A binder for this Myb-like domain-containing protein, from the flowering plant group Mesangiospermae, has to deal with two kinds of chemistry at once. The site is a largely helical surface where greasy methionines and leucines lie beside positively charged arginines and a lysine. Hydrophobic side chains favor being covered, while charged ones are costly to take out of water unless they find a polar partner.

The target sequence, which may be one domain of the full protein: MCTFQQSPKKTSEGSNGRTSMREFSEDEETLIAMMFKLVGKRWHLIAGRIPGRTAEEIEMYWTSKYSS

The starting design, a helical minibinder of 79 residues: SMYEKELVALAYEHGGDFLVVFVPHAVNHKGVPPKDLQKLVDEPTEENLREVLSKMSEKDLKSALEYVKRELAAIEAAN

The predicted pose of the binder on its target:
């Protein structure tokens, strides 16, 4: 599972393709922050709890918010 | 409340997975103050969980228990 396209220490899970993201609502942003506190950078776990968002979107949102 | 006790027991049994499913359900609940839910997330203690649960009606506690049980079972099945 951590494997299934590929290996856990892997390079494979990282798609670094940039996509245009629709704006996150305040409710989504609040939930993302709470989920990050609970599970850290386990984007698939966070995305599984936010309807309509993928792990890639959550990771891109977080990176854009907390990186210059 | 029996539902409250069962939710606390699930929190102990499932650890972080409990909060992973409970928090998204609770964040949309209009009776739960966001500050209480944030405090529980920041410090996942029984006391903070019970504070959140104390703001929920028996009906909402029952709904949350049923929801959390179903989602925890789905997580277990996916593993």
């Amino acid at each position: 599972m951590c494997t299934f396209q590929q290996s856990p220490k892997k390079t494979s899970e990282g798609s670094n393709g940039r996509t245009s993201m629709r704006e996150f609502s305040e409710d989504e942003e609040t939930l993302i922050a709470m989920m990050f506190k609970l599970v850290g950078k386990r984007w698939h776990l966070i995305a599984g709890r936010i309807p309509g968002r993928t792990a890639e979107e959550i990771e891109m949102y977080w990176t854009s918010k907390y990186s210059s | 409340s029996m539902y409250e006790k069962e939710l606390v027991a699930l929190a102990y049994e499932h650890g972080g997975d409990f909060l992973v499913v409970f928090v998204p359900h609770a964040v949309n609940h209009k009776g739960v103050p966001p500050k209480d839910l944030q405090k529980l997330v920041d410090e996942p203690t029984e006391e903070n969980l019970r504070e959140v649960l104390s703001k929920m009606s028996e009906k909402d506690l029952k709904s949350a228990l049923e929801y959390v049980k179903r989602e925890l079972a789905a997580i277990e099945a996916a593993n």

All structures and binding outcomes here come from a prediction model, and none has been measured.

The first mutant is V27->I, in the binder's second helix, and computed binding holds steady. Valine rests against target L31, and isoleucine keeps that contact while also reaching target M34. The extra reach brings no evident benefit, so the starting design remains the running best.

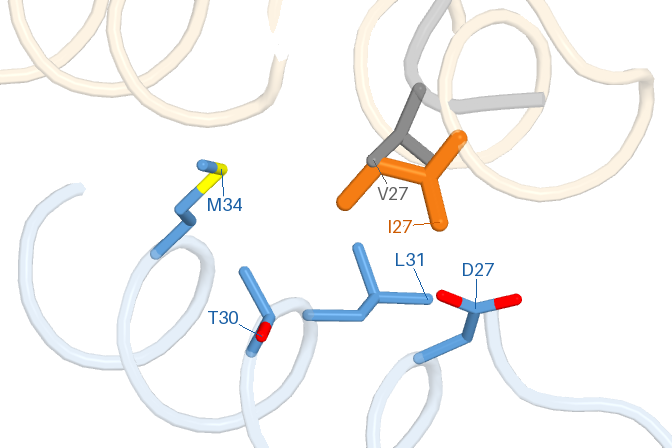
V27->I near target D27, T30, L31 and M34, with the old side chain in gray, the new one in orange and target residues in blue. Here and below, any dashes link polar atoms that lie close in one sampled model; the description keeps to bonds found in a majority of the models.

With P34->M, in the third helix, computed binding goes up. The binder's proline only grazes the target's M34, which happens to share its number. The new methionine settles against target T30, although binder V23 loses touch with target L38. A longer, more flexible side chain probably bridges to the target helix better than a proline ring can. This mutant becomes the running best.

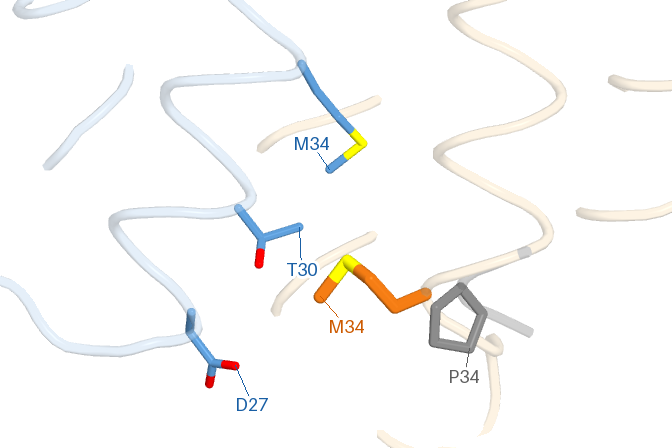
P34->M on the binder, beside target D27, T30 and M34.

L53->M, in the fourth helix, leaves computed binding about where it was. Neither side chain makes a lasting contact with the target, and the leucine stays.

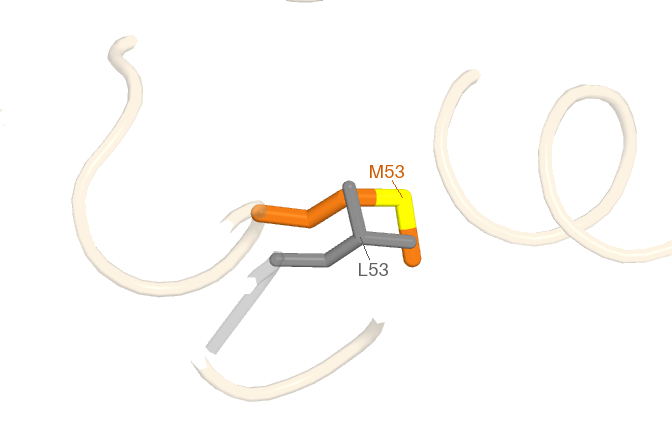
L53->M, with no target residue close enough to draw.

The next mutant pairs P24->G with K30->L, both in the second helix, and computed binding goes up sharply. Proline lay against target L31, M35 and R49, whereas glycine only skims M35 and R49. Binder position 30 has no consistent target contact as either lysine or leucine.

The surrounding interface changes too. Binder D17 gains a salt bridge to target R42, and binder V20 and V27 gain packing against target L45 and L31, respectively. Meanwhile, binder V23, L37 and Q38 lose their packing against target M34. Removing a proline from the helix may let it seat differently, but the effects of the two mutations cannot be separated. Both go into the running best.

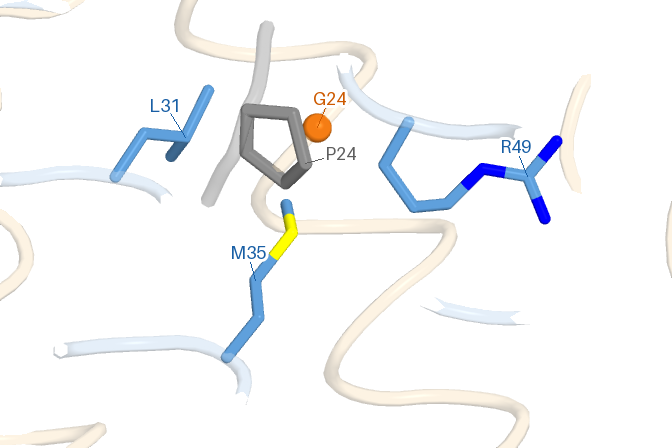
P24->G next to target L31, M35 and R49.

Computed binding is essentially unchanged by N48->T. This fourth-helix position does not engage the target with either residue, and the mutation is dropped.

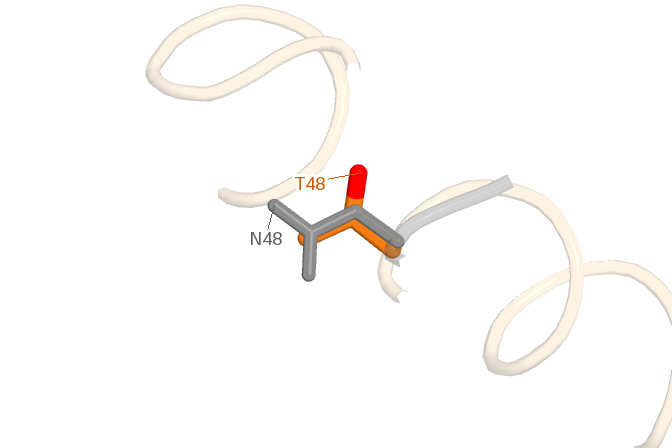
N48->T, with no target residue within drawing distance.

V20->A trims a side chain in the second helix, and computed binding goes up. In the running best, the valine touches target M35, L38, V39, L45 and R49, while alanine keeps only L38. Lost contacts do not by themselves explain a gain. One possibility is that the branched valine crowds this spot and that alanine, which also favors helices, lets the surfaces fit with less strain. The alanine is carried forward.

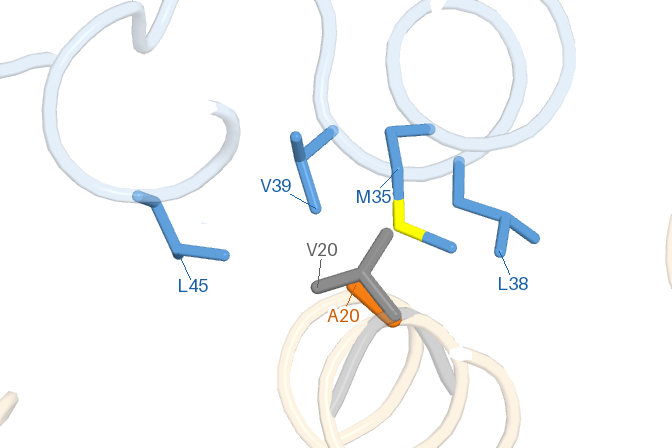
V20->A among target M35, L38, V39 and L45, with the old binder laid onto the new pose.

E71->Q, in the fifth helix, makes little difference to computed binding. Glutamate forms a salt bridge with target R49, and glutamine replaces it with a hydrogen bond to the same arginine. A neutral polar partner therefore seems sufficient here. The running best keeps E71.

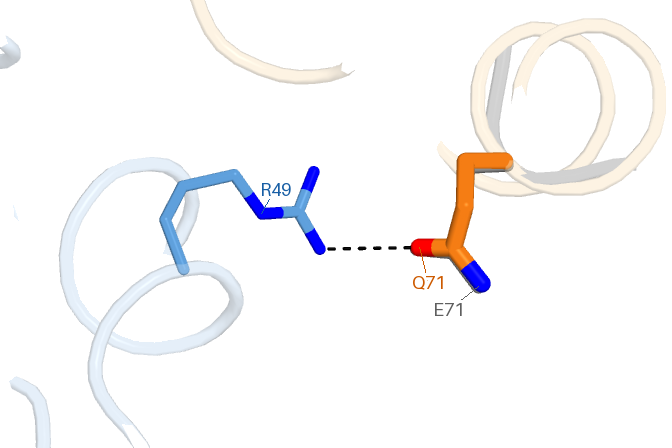
E71->Q alongside target R49.

After the charge reversal E4->K, in the first helix, computed binding stays level. Neither residue has a steady partner on the target, which may be why the sign of the charge matters so little. The mutation is not kept.

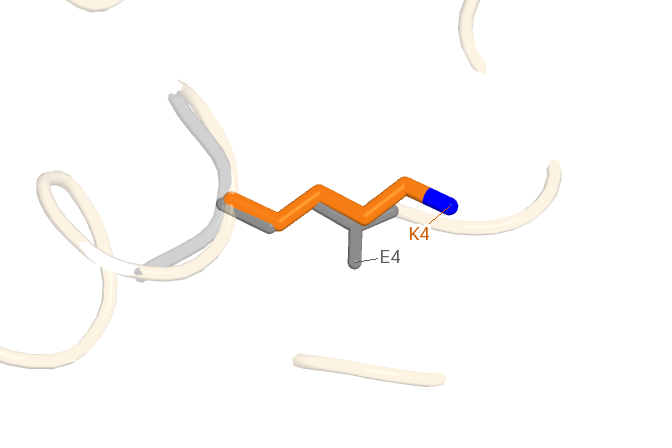
E4->K, with the target too distant to be drawn.

Changing the binder's third helix with M34->I has no appreciable effect on computed binding. In the running best, this methionine now lies across target D27, T30, L31 and M34. Isoleucine retains all but L31, and binder Q38 picks up packing against target M34. Either hydrophobic side chain appears to cover the patch adequately, and methionine remains in place.

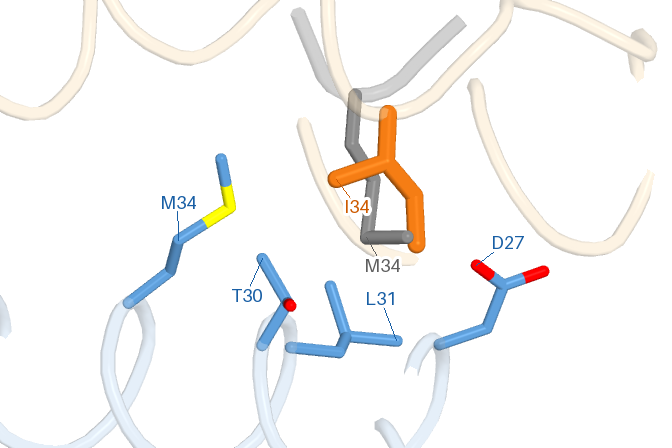
M34->I on the binder, facing target D27, T30, L31 and M34.

When A11->I in the first helix is combined with V21->W in the second, computed binding goes down steeply. Binder position 11 has no stable target contact before or after. Tryptophan presses against target R49, which valine only brushed, and binder I75 loses its contact with target L45. The large ring may disturb the fit around the arginine, or the isoleucine may upset the binder's own packing. Neither is tested alone, and both are discarded.

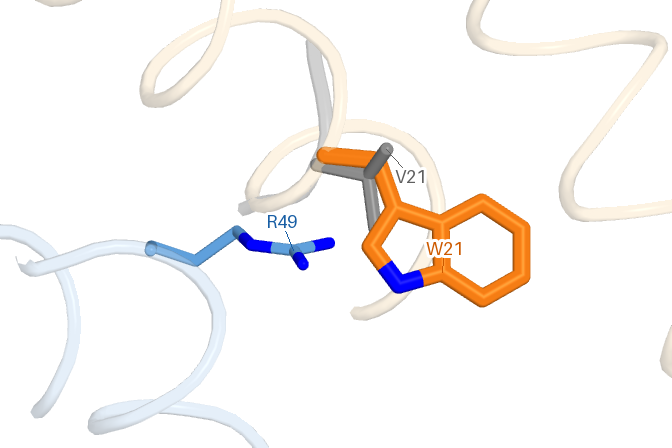
V21->W beside target R49.

Q38->A, in the third helix, leaves computed binding much the same. Glutamine and alanine each make only glancing contact with target M34, so there seems to be little to lose by shortening the side chain. The running best is unchanged.

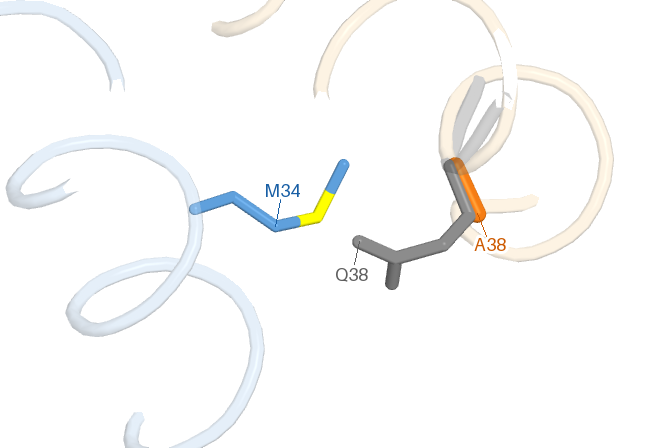
Q38->A near target M34.

One turn along that helix, V41->L sends computed binding down by a wide margin. Valine nestles against target M34, K37 and L38, while leucine keeps M34 and L38 but loses K37. The salt bridge from binder D42 to target K37 also disappears, as does the contact between binder V27 and target L31. A new hydrogen bond from binder Y67 to target R49 evidently does not compensate. Since both side chains are hydrophobic, shape is the likely problem, with the longer leucine nudging the binder out of position. Valine stays.

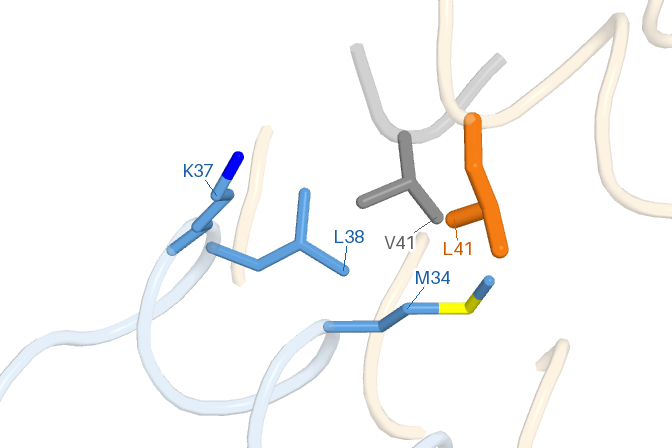
V41->L against target M34, K37 and L38.

G24->L and V41->Y come together in one mutant, and computed binding goes far down. In the running best, the glycine lightly touches target M35 and R49, and the valine sits against target M34, K37 and L38. The mutant has no reliably predicted placement on the target, so its contacts cannot be read. Added bulk at either or both positions is a plausible cause, and neither mutation is retained.

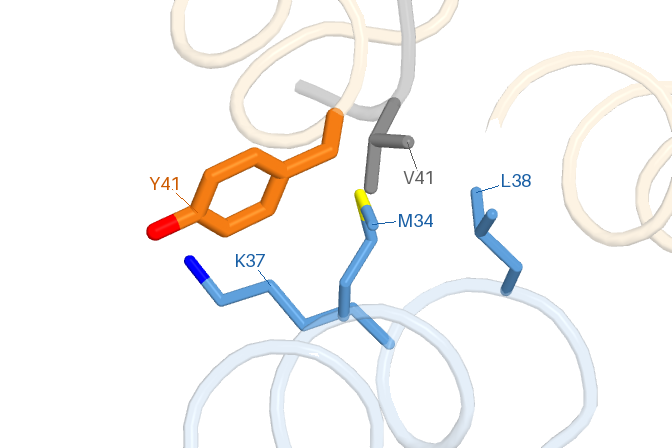
V41->Y with target M34, K37 and L38.

Computed binding goes down heavily with E71->W. The fifth helix loses its salt bridge to target R49, and the tryptophan hardly meets the arginine. Aromatic rings can stack on arginine, but this one apparently does not. Given that glutamine is tolerated here, the loss probably reflects a missing polar contact or excess bulk more than the missing charge. Glutamate is kept.

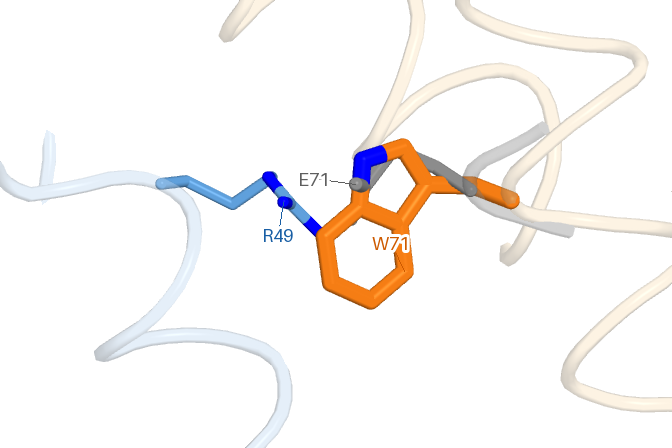
E71->W next to target R49.

Y12->K in the first helix and D17->E in the second together leave computed binding roughly flat. Binder position 12 makes no persistent target contact in either form. At binder position 17, glutamate preserves the salt bridge to target R42 and adds some packing against it, suggesting that the flexible arginine can accommodate either acid. Neither mutation enters the running best.

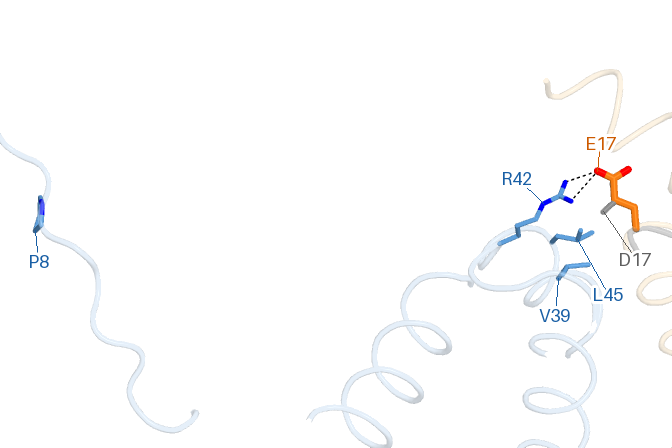
D17->E amid target P8, V39, R42 and L45.

For G24->Q paired with E71->T, computed binding goes down a long way. Glutamine lies against target R49 and hydrogen bonds to it, where glycine made only slight contact. Threonine gives up the salt bridge and scarcely reaches that arginine, and binder V27 comes away from target L31. The cause could be crowding at binder position 24, the lost polar contact at 71, or both. The pair is set aside.

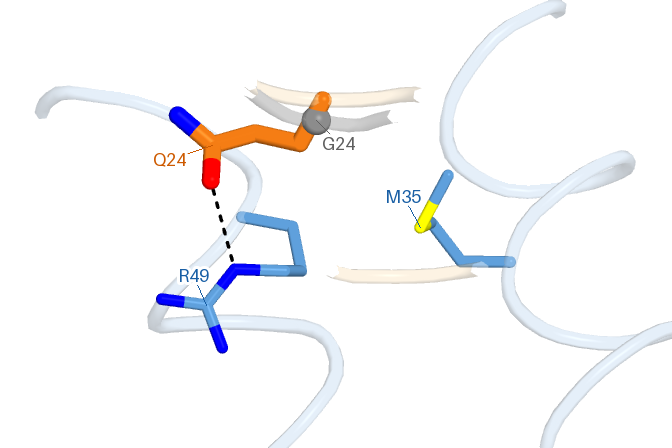
G24->Q close to target M35 and R49.

The best design overall carries V20->A, P24->G, K30->L and P34->M. Its computed binding is far above that of the start, and its interface is predicted with confidence.

Its sequence: SMYEKELVALAYEHGGDFLAVFVGHAVNHLGVPMKDLQKLVDEPTEENLREVLSKMSEKDLKSALEYVKRELAAIEAAN

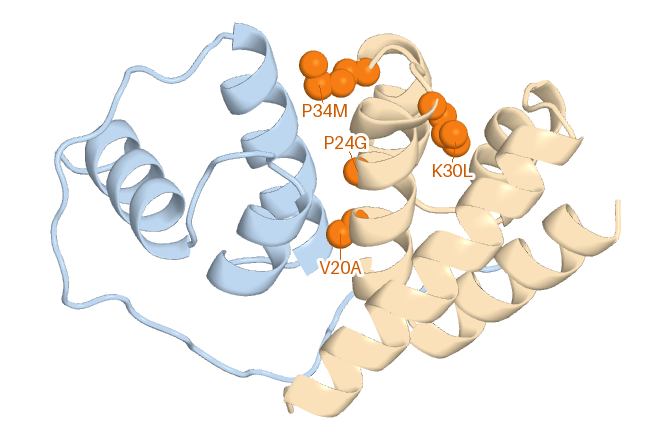
The whole final complex, with the target in pale blue, the binder in pale orange and the side chains that differ from the start as orange spheres.

For this target, the predictions favor a closely fitted hydrophobic center with polar partners around it. In the binder's second helix, L19 and A20 cover target L38, V23 meets target M35, and V27 meets target L31. Alanine does better than valine at binder position 20. Glycine at binder position 24 belongs to the favored combination, though that position is only ever changed alongside another. In the third helix, position 34 suits methionine or isoleucine, lying over target D27, T30 and M34, and position 41 suits a compact valine against target M34, K37 and L38. Binder I75 extends the hydrophobic cover to target L45.

Around that center, the favored design answers each basic residue of the site. An acid at binder position 17 pairs with target R42, and binder D42 pairs with target K37. Glutamate or glutamine at binder position 71 engages target R49, while binder N28 hydrogen bonds to that arginine's backbone and rests on target P51. The clearest things to avoid, by these predictions, are leucine at binder position 41 and tryptophan at 71. Larger side chains at binder positions 11, 21 and 24 also deserve caution, although that evidence comes only from paired mutations.